Nanobody designs against a Luteibacter TPM domain-containing protein

The starting design was a 120-residue nanobody (VHH), modelled against a TPM domain-containing protein from Luteibacter. A prediction model produced all the structures and binding outcomes described here, and none was measured. Residues are numbered sequentially along each chain, not by an antibody scheme.

Target sequence: MMEMQRITTNLFGAWFQIGKQFPKSALDAIAASVAAGEKTHRGELRVAVESRLPFAAVTDGVTARDRAADLFAHLRVWDTEENCGVLLYVLLAEHRIEIVADRGIARKVSAAEWEAITSHMRDEFAKGHYREAVVTGVDEAGALLARHFPADGTPRTNELPDQPLLL

Starting design: QVQLQESGGGLVQPGGSLRLSCAASGSISDIYLNGWYRQAPGKQREQVATIYESGATNYADSVKGRFTISRDNAKNTVYLQMNSLKPEDTAVYYCNALVSLDQFDFELSWGQGTQVTVSS

In silico complex, binder last:
Amino acid sequence: MMEMQRITTNLFGAWFQIGKQFPKSALDAIAASVAAGEKTHRGELRVAVESRLPFAAVTDGVTARDRAADLFAHLRVWDTEENCGVLLYVLLAEHRIEIVADRGIARKVSAAEWEAITSHMRDEFAKGHYREAVVTGVDEAGALLARHFPADGTPRTNELPDQPLLL
Amino acid sequence: QVQLQESGGGLVQPGGSLRLSCAASGSISDIYLNGWYRQAPGKQREQVATIYESGATNYADSVKGRFTISRDNAKNTVYLQMNSLKPEDTAVYYCNALVSLDQFDFELSWGQGTQVTVSS
């Protein structure tokens, strides 16, 4: 029963809306927020927005959390010198927000602090403010990174893209 | 903390088979997923296979039909059965485990790697 609802949701969900809700101007705004945060911290923040899960993944029982975990590994969010990478993942069809943090930052941030970020993002999503929700998440995650991994004036190479990955 | 130890690597001829093992110890009750990755010289580490808590699996296209990931929960060990090996499969193979500490906080652990060399 729940699998059939997820199949229907991912087949007919928000997949056709991703271009409307995340036009180039929205992606540019999100990228700018990521880049601005990088001036304040030495961590890495990656954003991924996925319209829907593939049919095979849904029938195999893959969850948004599974997908976010895969993307964390696949997008090399783990590949930072201080283990301070953070993935912000949104699955539009299922209205799911997942944050996956590497152990360097995860050891310094409580579950309540992460939950506050996703709660603020959900409030914006509920208003139909999709870009603003993601920018809110980026800004607040960036602030946590800045608190625990503040920029030290050393030039660094940004190894992760600032642009959100659309799937 | 989860500690991972790979074994089963070695030298094998093209067309041959190897079975890699990844034994987990430590705080293993919270493992959310296990995976196998590989890194060839001069390349970035890439996904090979993942097995989720549910038992669902995911494979890189380059290994589908030749490699199989499996898990023995009684032994806390993940396996990678590699058949029909090709020279391009030569790499250091790493297992990983992602521990879910709560809804948002994950901890990724890597093994130290095991060399697989496919060569005549």

The nanobody sat across a helical stretch of the target, with CDR3 reaching a neighbouring strand. Binder Y32, L33, Y37, Y52 and L98 lay against the target surface from V62 to A73, with Y32 hydrogen-bonded to target D66 and Y52 to target D70. CDR3 residues 104 to 107 covered target R65, I99, V100, R103, A106, W114 and E115, while binder L108 and W110 rested on target W78. Each design below was made from, and compared with, the best one so far, called the reference.

1. N58K changed a CDR2 asparagine that only grazed target D70. The design was predicted to bind better and became the reference. The lysine formed a salt bridge with D70, which probably outweighed its closeness to the like charge of target R67. Around D70, binder Q47 gained a hydrogen bond and binder Y52 lost one.

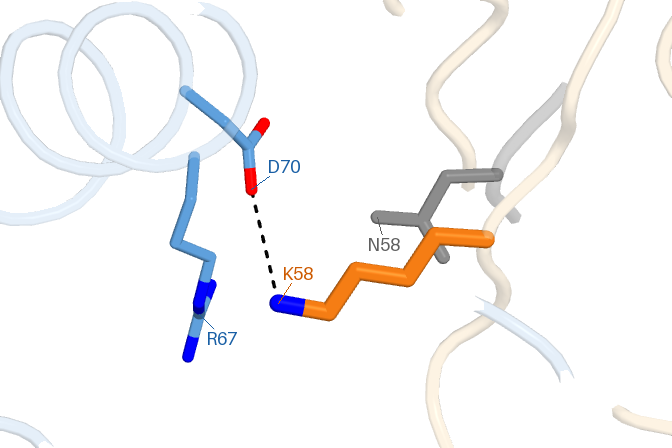
N58K beside target R67 and D70, with the old side chain in gray, the new one in orange and target residues in blue. In every panel, a dashed line is a polar contact in that particular model; the description keeps to bonds found in a majority of the models.

2. N96Y and D105L were made together in CDR3, where N96 had no lasting target contact and D105 lay against target A106. The pair was predicted to be neutral, and the reference was kept. Binder Y96 reached target A73, and L105 touched target D102, R103 and A106. However, binder Y37 left A73 and binder F106 lost its backbone hydrogen bond with R103, so the gains and losses may have cancelled.

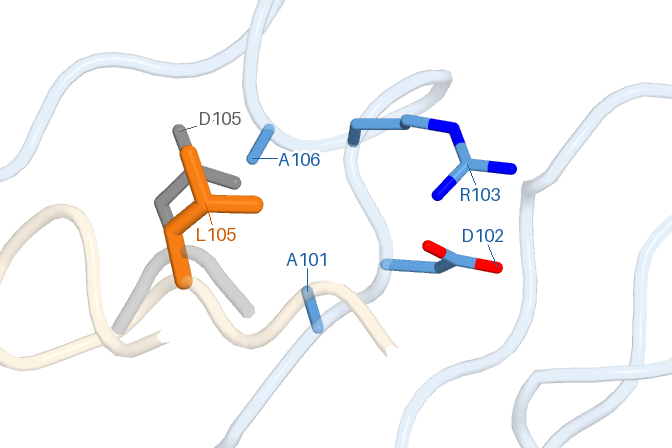
D105L with target A101, D102, R103 and A106.

3. N96L was paired with F106L in CDR3. N96 made no steady contact, whereas F106 packed against target R65 and V100 and hydrogen-bonded, backbone to backbone, with target A101 and R103. Predicted affinity fell, and both substitutions were dropped. Binder L96 still found no partner. L106 kept V100 and A101 and picked up target A69 and F72, but lost R65 and R103. This rearrangement was a plausible cause, although neither substitution was tested alone.

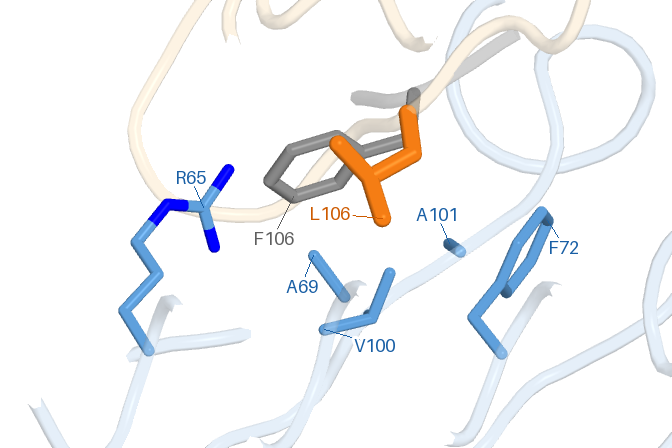
F106L with target R65, A69, F72, V100 and A101.

4. D105H replaced the CDR3 aspartate resting on target A106. The result was a large predicted gain, and this design, carrying N58K and D105H, became the reference. The histidine packed among target A101, I105, A106 and W114, and hydrogen-bonded to W114 and to the backbone of target V109. Its ring probably suited the site by filling a mostly nonpolar recess while also satisfying the polar groups there. The gain came even though binder S100 and the backbone of binder D102 lost their hydrogen bonds to target R65.

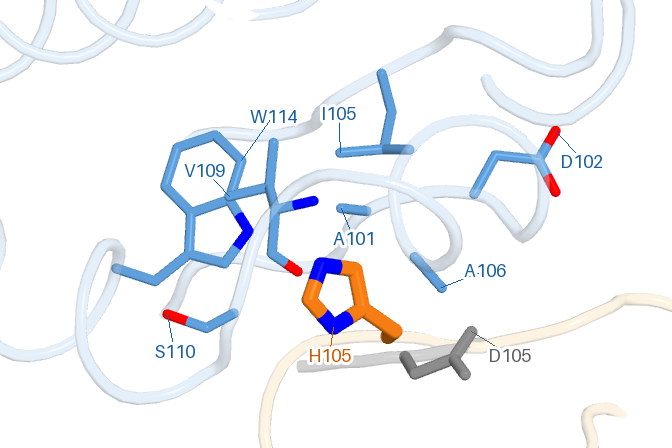
D105H with target A101, D102, I105, A106, V109, S110 and W114.

5. H105F exchanged that histidine, with its packing and its bonds to target V109 and W114, for another aromatic ring. The modelled interface deteriorated sharply, so H105 stayed. Phenylalanine touched the same nonpolar residues and added target S110, but it had no ring nitrogens to make the hydrogen bonds. Their loss was the likely cause, and the return of the bonds from binder S100 and D102 to target R65 did not compensate.

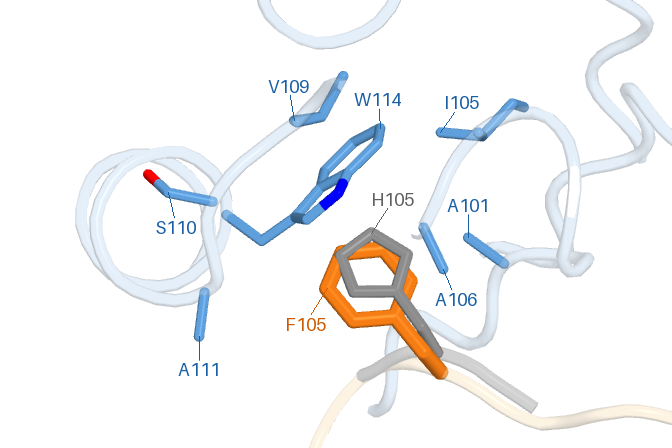
H105F with target A101, I105, A106, V109, S110, A111 and W114.

6. L98Q put a polar side chain in place of a CDR3 leucine that leaned on target A69 and F72. Predicted affinity was about the same, and the reference stood. The glutamine lost F72 but stayed against A69 and hydrogen-bonded to its backbone, while binder S100 and D102 again bonded to target R65. The new polar contacts may have offset the lost packing.

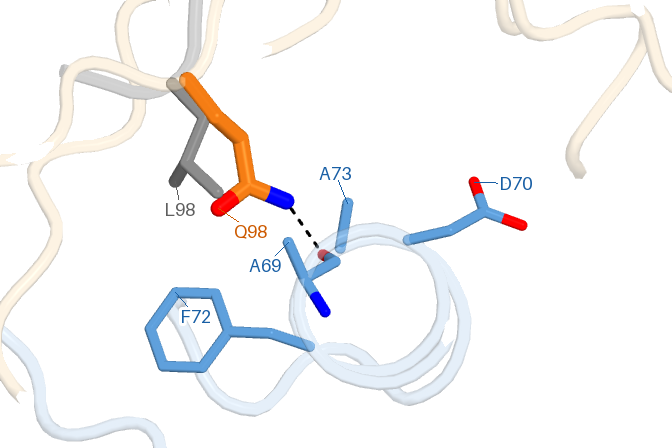
L98Q with target A69, D70, F72 and A73.

7. Q103K altered a CDR3 residue whose backbone hydrogen-bonded to target R65. The substitution was predicted to be neutral and was not carried forward. The lysine kept the backbone bond and added a salt bridge with target E115. Salt bridges exposed to water often contribute little, which may have been the case here.

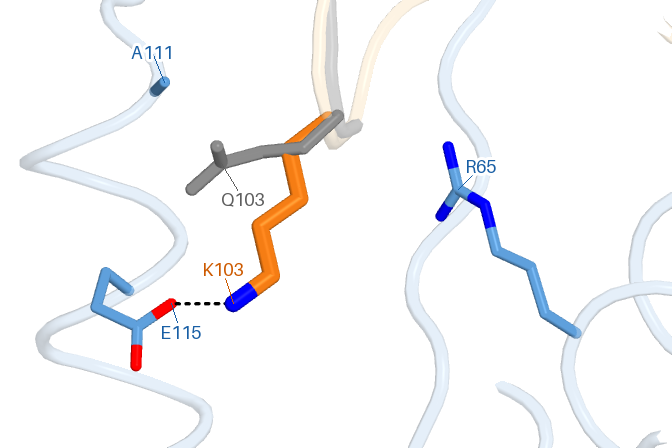
Q103K with target R65, A111 and E115.

8. S100A removed the hydroxyl from a CDR3 serine that, in the reference, only brushed target R65. There was no clear predicted gain or loss, and the serine was retained. The alanine had no steady target contact, and binder Y37 slipped off target A73. The serine hydroxyl apparently contributed little.

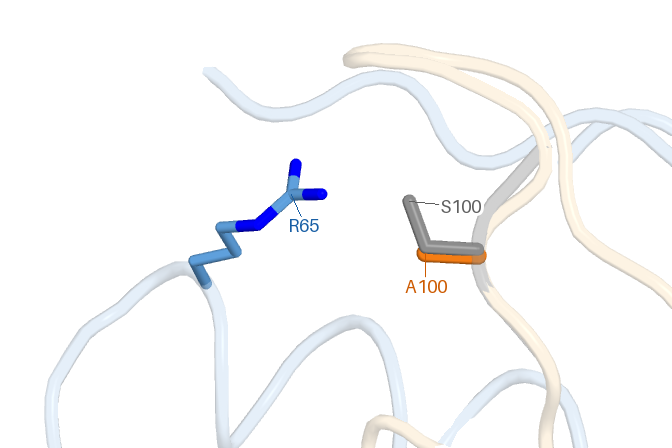
S100A with target R65.

9. T50K in CDR2 was combined with F104W in CDR3. T50 had hydrogen-bonded to target D70, and F104 had packed against target I99, A111, W114 and E115, with a backbone bond to target A101. The design was predicted to bind far worse and was set aside. Binder K50 formed a salt bridge with D70, and W104 kept the phenylalanine's contacts while adding target T118. Elsewhere, binder Y37 lost target A73 and H74, and binder Q47 lost D70. A second lysine near binder K58 or a bulkier ring could have strained the fit, but the contacts did not show which substitution was responsible.

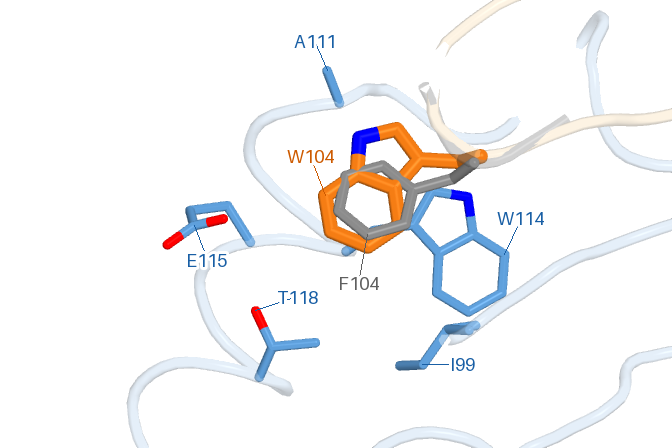
F104W with target I99, A111, W114, E115 and T118.

10. F106R placed a positive charge at the CDR3 position that packed against target R65 and V100. It was predicted to be deleterious, and the reference was unchanged. The arginine kept V100 and the backbone bonds to target A101 and R103, but sat close to the like charge of R65, and binder Y32 lost its packing on that residue. Repulsion was the likely cost, despite a new salt bridge between binder E53 and R65.

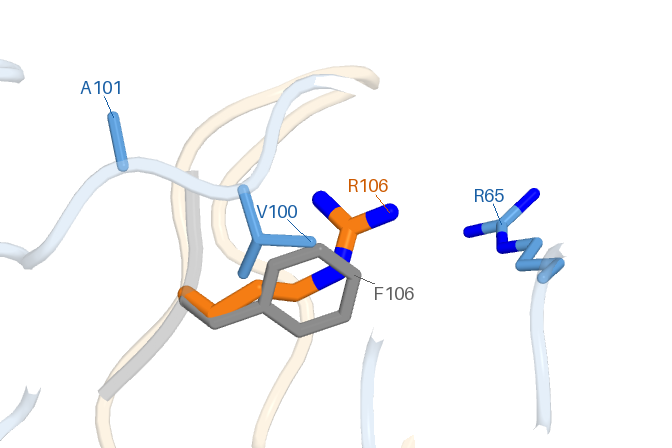
F106R with target R65, V100 and A101.

11. F106M put a flexible, uncharged side chain in place of the same ring on target R65 and V100. Predicted affinity held roughly level, so the phenylalanine remained. Methionine touched target A69 and V100 and kept the backbone bond to target A101, while losing R65 and the bond to target R103. An aromatic ring therefore seemed dispensable. Leucine had lost the same contacts in design 3, so those losses alone did not explain that design's poorer result.

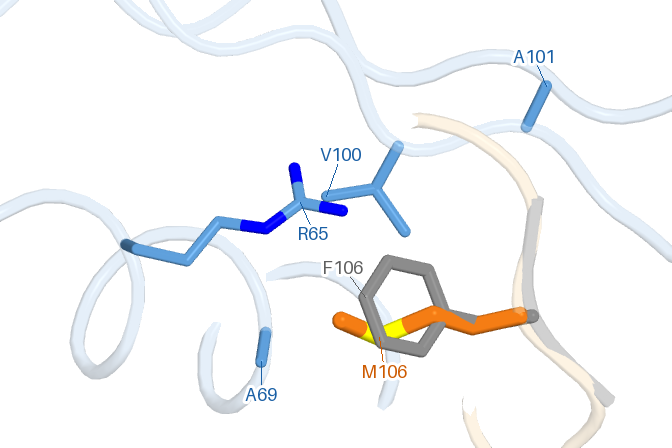
F106M with target R65, A69, V100 and A101.

12. T57I in CDR2 was made together with F106Y. T57 had no steady target contact, and F106 lay on target R65 and V100 with its backbone paired to target A101 and R103. The modelled interface improved, and both substitutions joined N58K and D105H in the reference. The tyrosine kept V100 and the backbone pairing and hydrogen-bonded to R65, whereas I57 only skimmed target D60. Binder Y32 gained a bond to the backbone of target D66 and binder Y52 regained its bond to target D70, although binder Y37 and Q47 lost contacts. The tyrosine hydroxyl offered a plausible explanation, but the two substitutions were not separated.

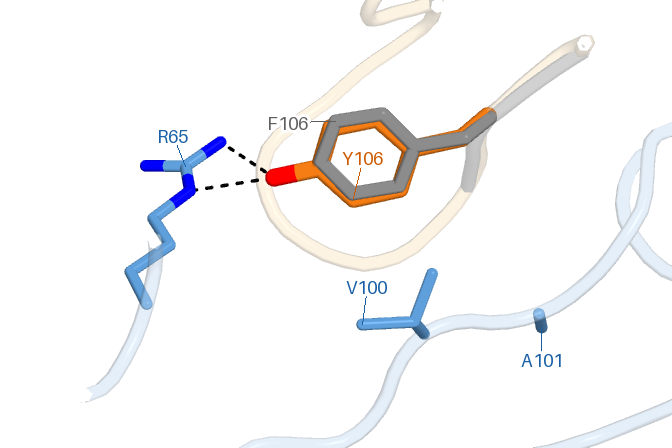
F106Y with target R65, V100 and A101.

13. Y106D replaced the tyrosine, which bonded to target R65 and packed on target V100, with a short acidic side chain. A large predicted loss followed, and Y106 was kept. The aspartate formed a salt bridge with R65, but it lost V100 and came near the like charge of target E98. The nanobody shifted, its backbone at this position pairing with target I99 and A101, and binder Y32 lost its bonds to target D66. The salt bridge apparently could not replace a larger, uncharged side chain over V100.

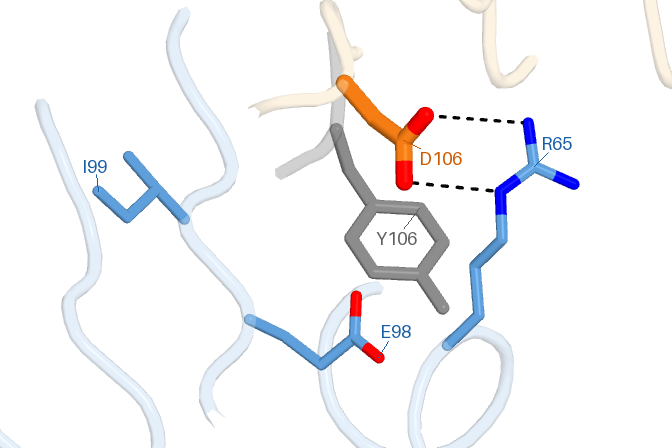
Y106D with target R65, E98 and I99, the old binder laid onto the new pose.

14. F104R changed the CDR3 ring that lay against target I99, A111, W114 and E115. The design was predicted to bind worse and was not kept. The arginine made none of that packing and ended up near the like charge of target R122, with its backbone bonded to I99 instead of target A101. The pose shifted, taking binder Y32 off target D66 and A69. The phenylalanine had probably helped anchor CDR3 on this largely nonpolar patch.

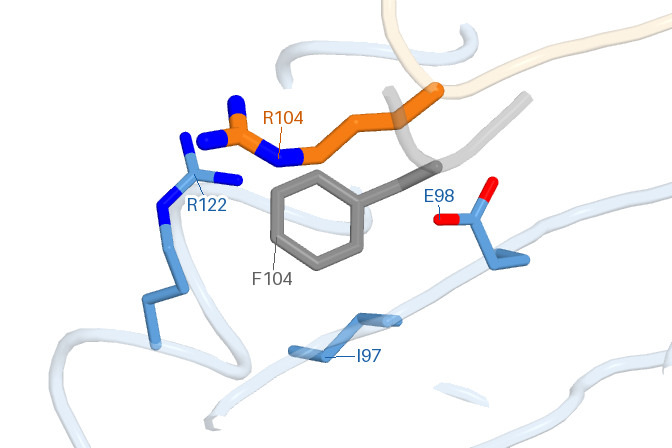
F104R with target I97, E98 and R122, the old binder laid onto the new pose.

15. Y52R replaced a CDR2 tyrosine that packed against target D66 and D70 and hydrogen-bonded to D70. Predicted affinity fell steeply, and the reference stood. Despite the acidic surroundings, the arginine formed no salt bridge and touched only D66. Binder Y32 lost its bond to the D66 backbone, and binder L33 and L108 left target A69 and A73, respectively. The tyrosine's shape and hydroxyl seemed to matter more here than a complementary charge.

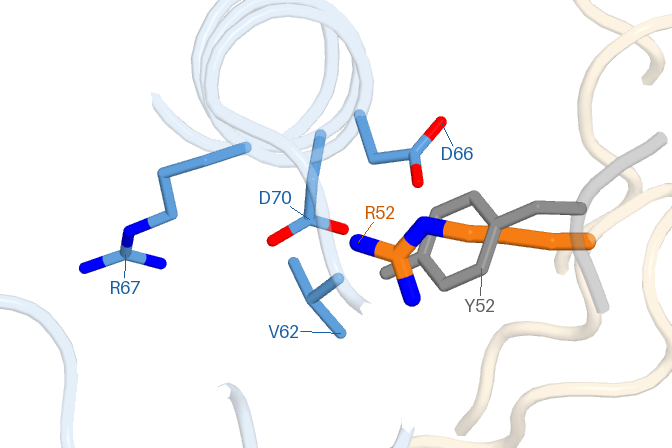
Y52R with target V62, D66, R67 and D70.

16. H105L replaced the CDR3 histidine that packed on target I105, A106 and W114 and hydrogen-bonded to W114 and the target V109 backbone. It was predicted to be strongly deleterious, so H105 was retained. Leucine made only glancing contact with target A101 and A106, and binder L101 lost its packing on target R103. Together with designs 2 and 5, this suggested that nonpolar bulk could not substitute for a ring able to hydrogen-bond.

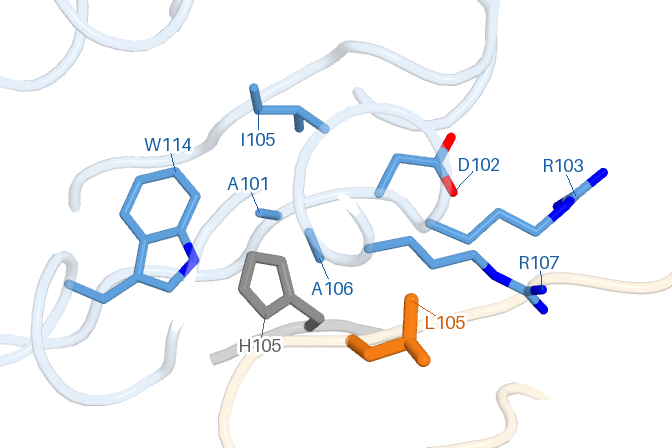
H105L with target A101, D102, R103, I105, A106, R107 and W114.

The best design overall was design 12, carrying T57I, N58K, D105H and F106Y. It was predicted to bind far better than the starting design, and its interface was modelled with confidence.

Final design: QVQLQESGGGLVQPGGSLRLSCAASGSISDIYLNGWYRQAPGKQREQVATIYESGAIKYADSVKGRFTISRDNAKNTVYLQMNSLKPEDTAVYYCNALVSLDQFHYELSWGQGTQVTVSS

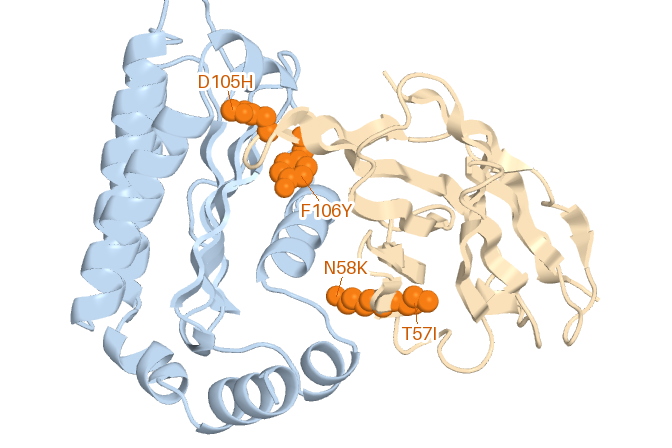
The whole final complex, with the target in pale blue, the binder in pale orange and the side chains that differ from the start as orange spheres.

Against this target, the predictions favored a CDR3 paired through its backbone with target A101 and R103 and anchored by binder positions 104 to 106. The clearest preference was for histidine at 105, packing on target I105, A106 and W114 while hydrogen-bonding to W114 and the V109 backbone. Position 104 did best with phenylalanine on the target I99 and W114 patch. Position 106 favored a sizeable uncharged side chain over target V100: methionine matched phenylalanine, and tyrosine, bonded to target R65, was part of the best design. In CDR2, the predictions favored tyrosine at 52 and lysine at 58, both engaging target D70. Binder positions 98, 100 and 103 tolerated the substitutions tried without benefiting.

The predictions disfavored purely nonpolar side chains at binder position 105, either charge at 106, arginine at 52 or 104, and the combinations T50K with F104W and N96L with F106L. A new salt bridge was no guarantee of a predicted gain, and the better designs added polar contacts while preserving the packing at these key positions.